# A nanobody against an Aspergillus cyanovirin-N domain

An isoleucine sits in a loop of the target, with a pair of arginines just before it and an aspartate just after, a greasy side chain in highly charged company. The target was a cyanovirin-N domain-containing protein from Aspergillus, possibly one domain of it, and the binder was a nanobody.

Target sequence: MALHKTCEHLQIIRRIDTTDLVADARNSSGRRIPNKIRLDDHIGAKDGRLVWGGQNFTHSAGQVFLEQTEHGAIMCAEMNKDGGSANRQELNLSDKIVNFDGQLRVV

Starting nanobody: QVQLVESGGGLVQAGGSLRLSCAASGSDFSFGDMGWYRQAPGKQREVVATSTIGKPPKYADSVKGRFTISRDNDKNTVDLQMNNLKPEDTADYYCRAGQGINEYSYNVYWGQGTQVTVSS

The two are predicted to dock like this:
């Protein structure tokens, strides 16, 4: 089931070194199950770009926010590059995070 | 409006010491989180030390016992005392300040960095 179509209260919780995705994911019986994913366990930064399969992207991030669209839940972040410059990066969380019967999984 | 300015970087021999300082300007000085981060060329930026109001400071394992973070809220500064420096401590060092606005909103500010080079 698609993340952005089957979850309510889909939001980012940012702390100094971590970024978590929280949501109430709908299961097959229609109940809403609370979920939390530590995005830093699955997303990294390489030369100012967000990459799936890395870790600790928050260590290089400025502002981070979520934009919900009909095509996905888009994480937007200001990412630092080597040499000190920053650039905006976007990652569609719906590309890799799936609602599996009320449980969010990174695939 | 908010600016963080780092100072105190430079060239030092292994075993030496440096003190980095970060001055914040242009804001209310009630940042809940302040910290020091570093980035070596081609590597991801990593946490070095963090200070959260009301909590003990936290350190990366690689710097425990050698580095000490301290804050002076009256002067609007956060410092990093770096002792017994090693060549692997060579990096650009960045100050960061953060303030939670509510459960979901968090403001983050970065300094421009100061270079530390530790020669063997």
């Amino acid at each position: 089931m698609a993340l952005h179509k089957t979850c309510e209260h889909l939001q980012i919780i940012r702390r100094i070194d971590t970024t978590d995705l929280v949501a109430d994911a709908r299961n097959s019986s229609g109940r809403r199950i609370p979920n939390k994913i530590r995005l830093d366990d699955h997303i990294g930064a390489k030369d100012g770009r967000l990459v799936w399969g890395g870790q600790n992207f928050t260590h290089s991030a400025g502002q981070v926010f979520l934009e919900q669209t009909e095509h996905g839940a888009i994480m937007c972040a200001e990412m630092n590059k080597d040499g000190g410059s920053a650039n905006r990066q976007e990652l569609n969380l719906s590309d890799k995070i799936v609602n599996f019967d009320g449980q969010l999984r990174v695939v | 409006q908010v600016q963080l300015v780092e100072s105190g970087g430079g060239l030092v021999q292994a075993g030496g010491s440096l003190r980095l300082s970060c001055a914040a300007s242009g804001s209310d000085f009630s940042f809940g989180d302040m910290g020091w981060y570093r980035q070596a060329p081609g590597k991801q930026r990593e946490v070095v030390a963090t200070s959260t109001i009301g909590k003990p400071p936290k350190y990366a394992d690689s710097v425990k016992g050698r580095f000490t973070i301290s804050r002076d809220n009256d002067k609007n500064t956060v410092d990093l005392q770096m002792n017994n420096l090693k060549p692997e401590d060579t990096a650009d060092y960045y100050c960061r300040a953060g303030q939670g606005i509510n459960e979901y909103s968090y403001n983050v500010y970065w300094g421009q960095g100061t270079q530390v080079t530790v020669s063997s």

Every structure and binding effect here was computed, and none was measured. Numbering runs sequentially along each chain rather than by an antibody scheme, and all swaps were in the binder. The starting design, which served as the first running best, had no dependable docked position.

## The binder's CDR loops

In trial 1, D33→K + Y106→R + N107→H reduced predicted binding. These swaps made CDR1 and CDR3 more basic, but neither version settled on the target, so no contact explained the decline.

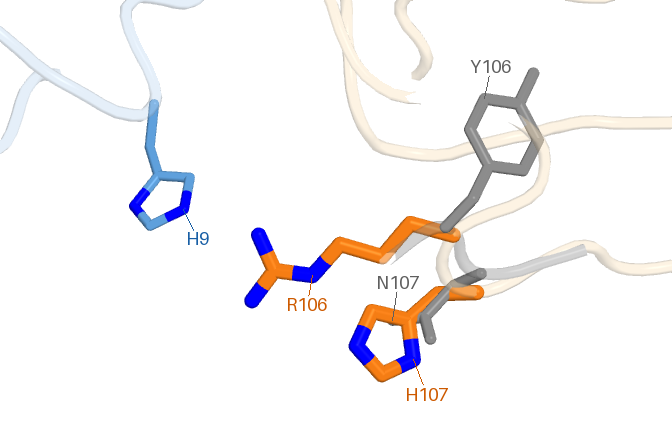
Y106→R and N107→H near target H9, with the old binder laid onto the new pose, old side chains gray, new ones orange and target residues blue. Each close-up shows one of several predicted models, with close polar atoms joined by dashes; the text goes by what most predictions agree on, which may be fewer bonds.

Trial 2 evaluated I101→V in CDR3, and this binder was predicted to bind about as strongly as the running best. Trimming one carbon left the placement as uncertain as before, and the swap was dropped.

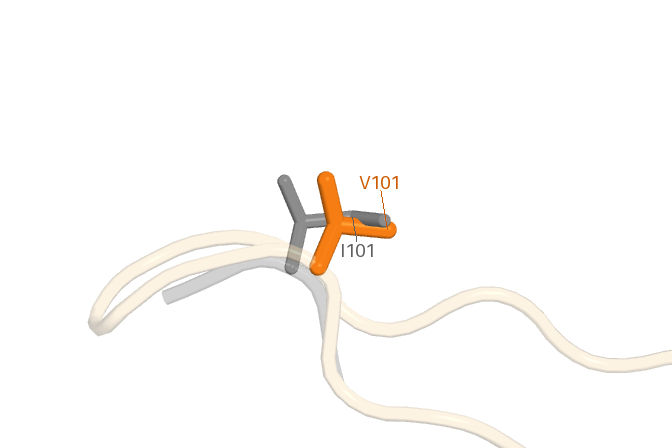
I101→V, with no target residue close enough to be drawn.

The T52→V + I53→L + Y104→W variant of trial 3 was a weaker predicted binder than the running best. It altered hydrophobic bulk in CDR2 and CDR3, again without a reliable pose from which to read a cause.

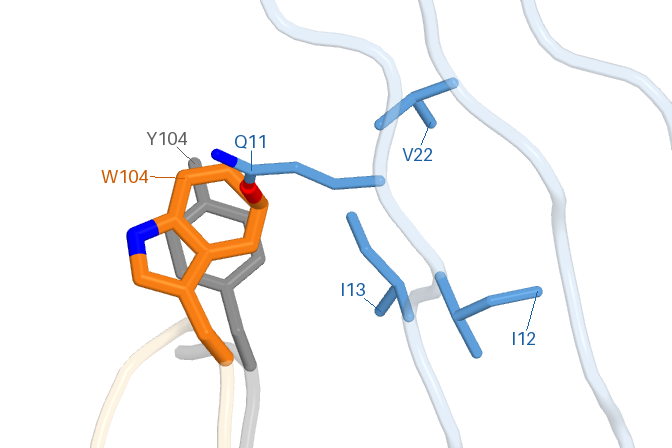
Y104→W beside target Q11, I12, I13 and V22.

## The flanks of CDR3

With G98→L in trial 4, the modelled complex seemed more tightly bound. A defined pose emerged, with the new leucine against target I16. Glycine had offered no side chain there, so leucine plausibly supplied a hydrophobic foothold, and may also have stiffened the loop. This design became the running best.

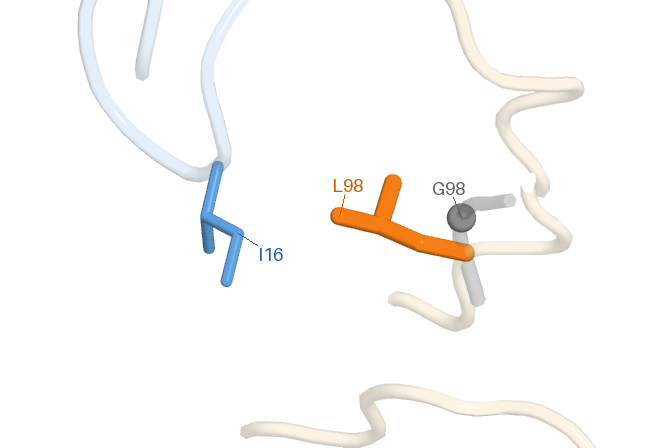
G98→L beside target I16.

In trial 5, L98→Q sharply reduced predicted binding. The leucine had rested on target I16, and with glutamine the pose became uncertain. The two are similar in size, which suggested that a polar amide was a poor substitute for hydrocarbon at this spot.

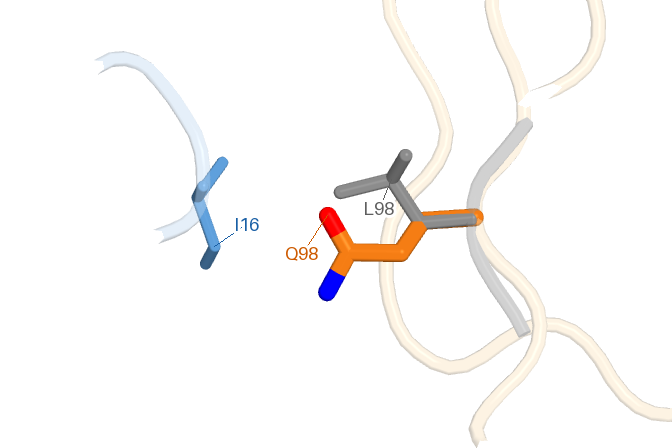
L98→Q near target I16, with the variant laid onto the earlier design's pose.

Trial 6 evaluated Y106→V, and this binder was predicted to bind much more weakly than the running best. The tyrosine had lain against target R14 and R15 while its backbone hydrogen-bonded to target Q63. The valine variant had no settled pose. Aromatic rings pack well along arginines, and this particular design may have depended on that support.

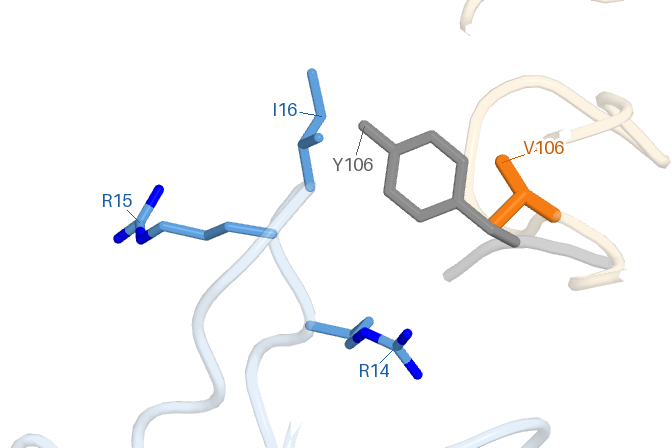
Y106→V near target R14, R15 and I16, with the variant laid onto the earlier design's pose.

The L98→F + Y104→H + V108→P variant of trial 7 was a far weaker predicted binder. Beforehand, L98 had touched target I16 and V108 had touched target G62, while Y104 had packed against target I13 and made a main-chain hydrogen bond with target R14. Afterwards the docking was unreliable. Phenylalanine is bulkier, histidine is more polar and proline constrains the backbone, so any of them could have been responsible.

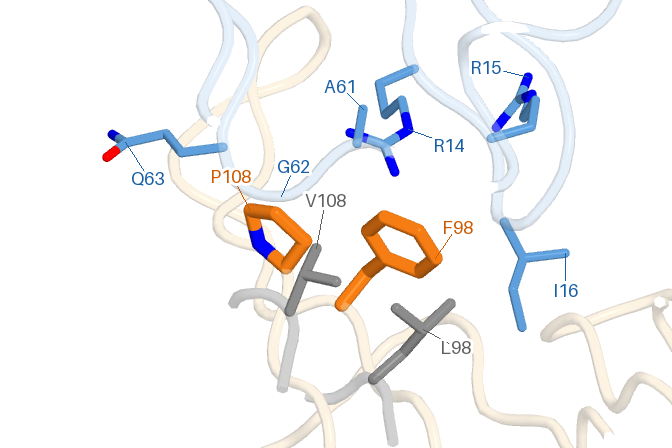
V108→P and L98→F near target R14, R15, I16, A61, G62 and Q63.

With Y106→L in trial 8, the modelled complex seemed much more loosely bound. The pose that had held tyrosine against target R14 and R15 was lost again. A longer aliphatic side chain did not rescue it, so hydrophobicity alone seemed insufficient in this background.

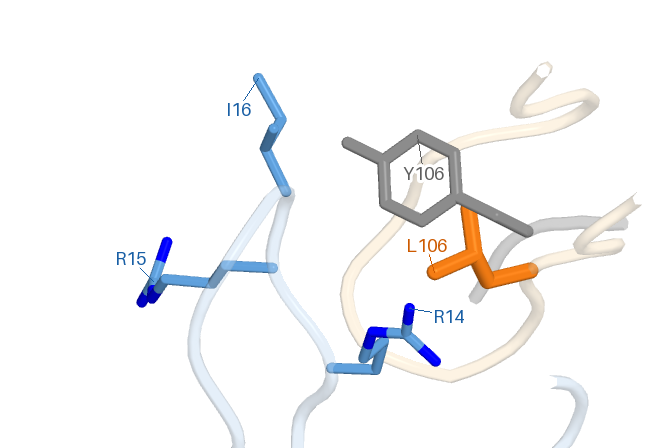
Y106→L near target R14, R15 and I16.

In trial 9, L98→D greatly reduced predicted binding. The leucine's contact with target I16 gave way to an uncertain placement. An acid might look attractive near the target's arginines, but this position faced an isoleucine, where a carboxylate would probably shed water without compensation.

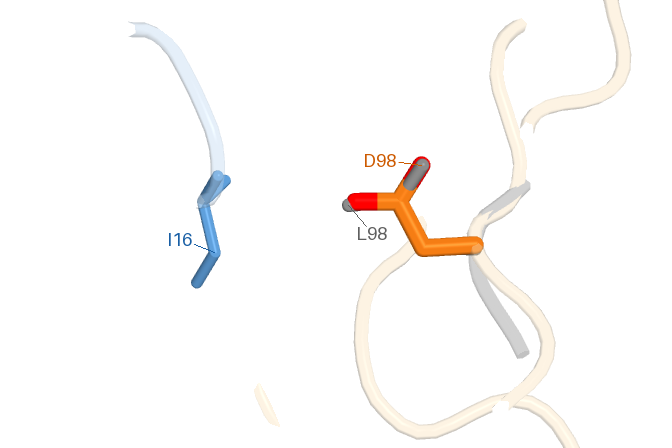
L98→D near target I16, with the variant laid onto the earlier design's pose.

Trial 10 evaluated D33→A + L98→A + G100→R, and this binder was predicted to bind far more weakly than the running best. D33 had grazed target I16, L98 had packed against it, and G100 had lacked a consistent partner. The variant did not dock reliably. Shortening the leucine was a reasonable suspect given the earlier results, although no swap was isolated.

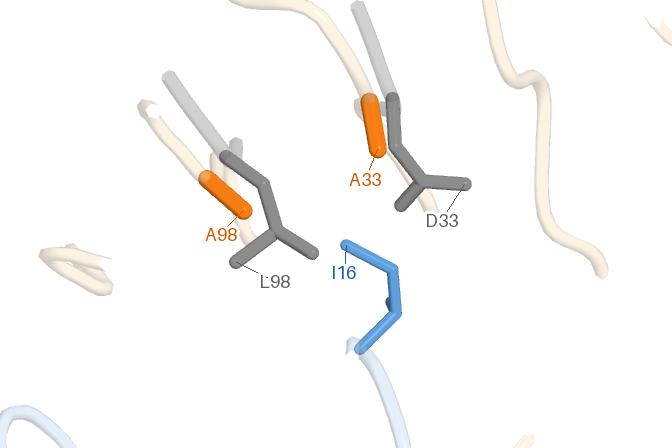
D33→A and L98→A near target I16.

The Y106→R variant of trial 11 was a much weaker predicted binder. It too had no dependable pose. Besides removing the ring from target R14 and R15, the swap would have brought a positive charge up to those arginines, though the neutral replacements had suffered without any such repulsion.

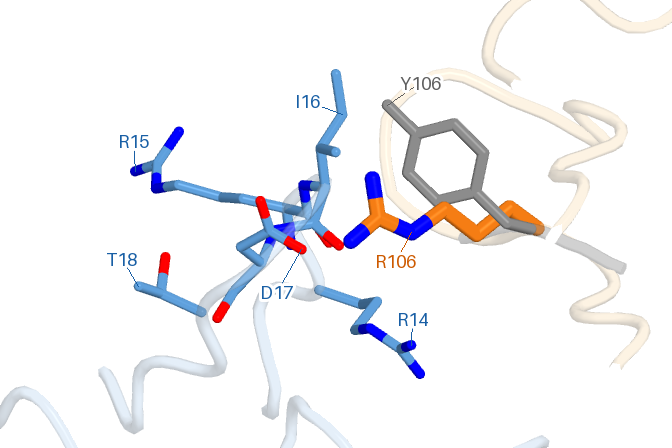
Y106→R near target R14, R15, I16, D17 and T18, with the variant laid onto the earlier design's pose.

With Y104→I in trial 12, the modelled complex seemed far more loosely bound. The tyrosine had covered target I13 and paired its backbone with that of target R14, whereas the isoleucine variant found no stable placement. Isoleucine can make the same backbone bond, so the loss probably reflected side-chain shape or its effect on the loop. The running best still carried G98→L alone.

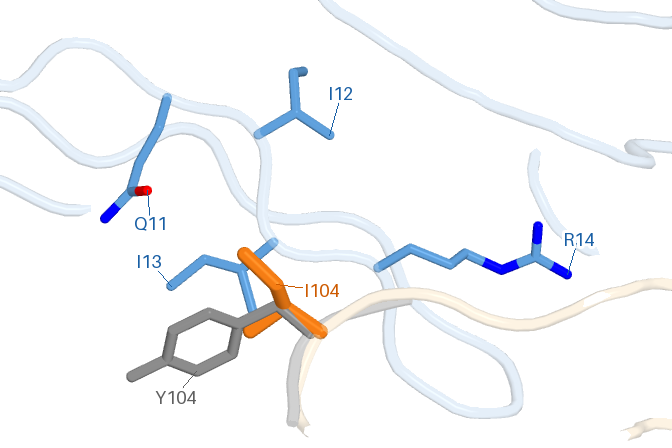
Y104→I near target Q11, I12, I13 and R14.

## The base of CDR3

In trial 13, R96→I left predicted binding about the same. The arginine had formed a salt bridge with target D17 and a hydrogen bond to the backbone of target I16, while sitting near the like charge of target R14. Isoleucine simply packed against I16, and the pose shifted.

Binder D33 gained a salt bridge with target R15. Framework Y37 gave up its hydrogen bond to target D17 to pack on I16 and bond to its backbone, while framework R45 lost its hold on target H59. Gains and losses apparently cancelled, and the swap was not kept.

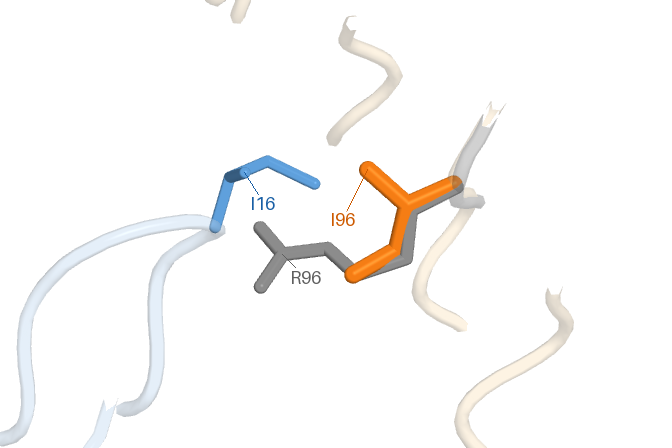
R96→I beside target I16, with the old binder laid onto the new pose.

Trial 14 evaluated R96→K, and this binder was predicted to bind far more strongly than the running best. Lysine lost the salt bridge to target D17 and stayed near target R14. However, it packed against target I16 and hydrogen-bonded to the backbones of target I16, T58 and A61. Its compact ammonium group seemed to suit this cluster of carbonyls better than arginine's broad, flat tip, and isoleucine could not have bonded to them at all.

Nearby, binder Y37 switched from target D17 to the I16 backbone, V47 met target H59 and T50 met I16, while R45 lost hydrogen bonds to target H59 and N80. The lysine design became the running best.

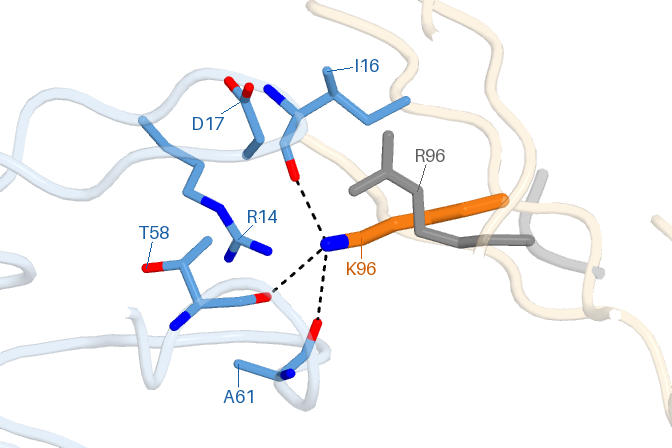
R96→K among target R14, I16, D17, T58 and A61.

## CDR3 and its neighbours

The K96→R + E103→Y + Y104→W variant of trial 15 was a far weaker predicted binder than the running best. Arginine recovered the salt bridge to target D17 but lost lysine's packing on target I16 and its bonds to target T58 and A61. E103 had only brushed target I13, and tyrosine there found no lasting partner. Y104, which by now packed on target Q11 and I13 and hydrogen-bonded to Q11, gave way to a tryptophan lying on I13 and target R15.

Binder Y37 returned to target D17, T50 left I16 and L98 left R15. R45 regained its bond to target N80, while binder D92 approached the like charge of target D82. Undoing the lysine could account for much of the decline, leaving the effect of the aromatic swaps unresolved.

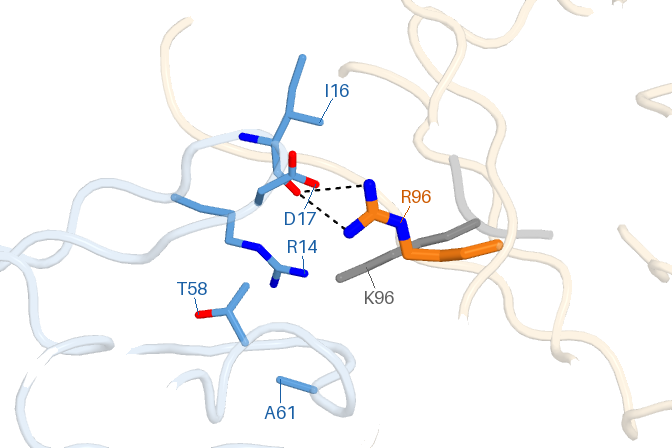
K96→R among target R14, I16, D17, T58 and A61.

With T52→V + G100→R + Y106→V in trial 16, the modelled complex seemed more tightly bound. In CDR2, T52 had made no regular contact, and valine lightly touched target R15 and I16. R100 reached where glycine had not, hydrogen-bonding to the backbone of target R14 despite the nearby charge of R15.

Y106 had been hydrogen-bonding to target R14 and the backbone of target V64, and packing on R14 and target Q63. Valine kept only the R14 packing and the backbone bond to Q63, which binder V108 now also engaged through its backbone. The same swap had been very costly in trial 6, so K96 or the accompanying swaps may have made the ring dispensable. No single swap could be credited, and all three were carried forward.

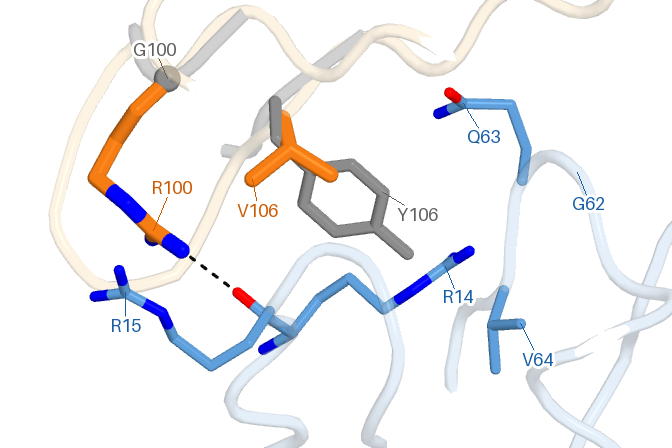
Y106→V and G100→R near target R14, R15, G62, Q63 and V64.

## The whole interface

The best design overall came from trial 16 and differed from the start by T52→V + R96→K + G98→L + G100→R + Y106→V. It had a confidently modelled interface and far stronger predicted binding than the starting nanobody.

Final nanobody: QVQLVESGGGLVQAGGSLRLSCAASGSDFSFGDMGWYRQAPGKQREVVATSVIGKPPKYADSVKGRFTISRDNDKNTVDLQMNNLKPEDTADYYCKALQRINEYSVNVYWGQGTQVTVSS

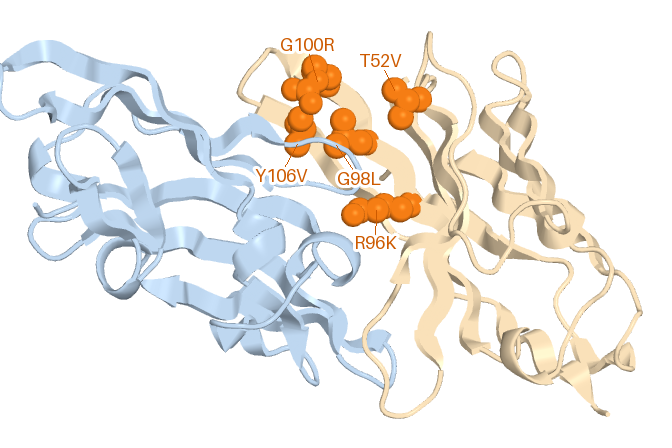
The whole final complex, with the target pale blue, the binder pale orange and side chains that differ from the start as orange spheres.

The predictions favored a binder built around target I16, with leucine at binder position 98 covering its side chain and lysine at 96 reaching the backbones of target I16 and T58. Binder D33 and T50 helped enclose I16, Y37 bonded to its backbone, and D33 also paired with target R15. Further along CDR3, the models favored tyrosine at 104 over target Q11 and I13, with the backbones of 106 and 108 bonded to target Q63.

The framework supplied the other half, although it was never varied. Binder Y37, R45, V47 and W110 gathered around target H59, while Q39 bonded to target D82 and Q44 to the backbones of target Q55 and N56.

The predictions disfavored glycine, glutamine or aspartate at 98, isoleucine at 104, and choosing arginine over lysine at 96 for the sake of a salt bridge. They also favored keeping tyrosine at 106 in the earlier design, and accepted valine there only in the company of K96, V52 and R100.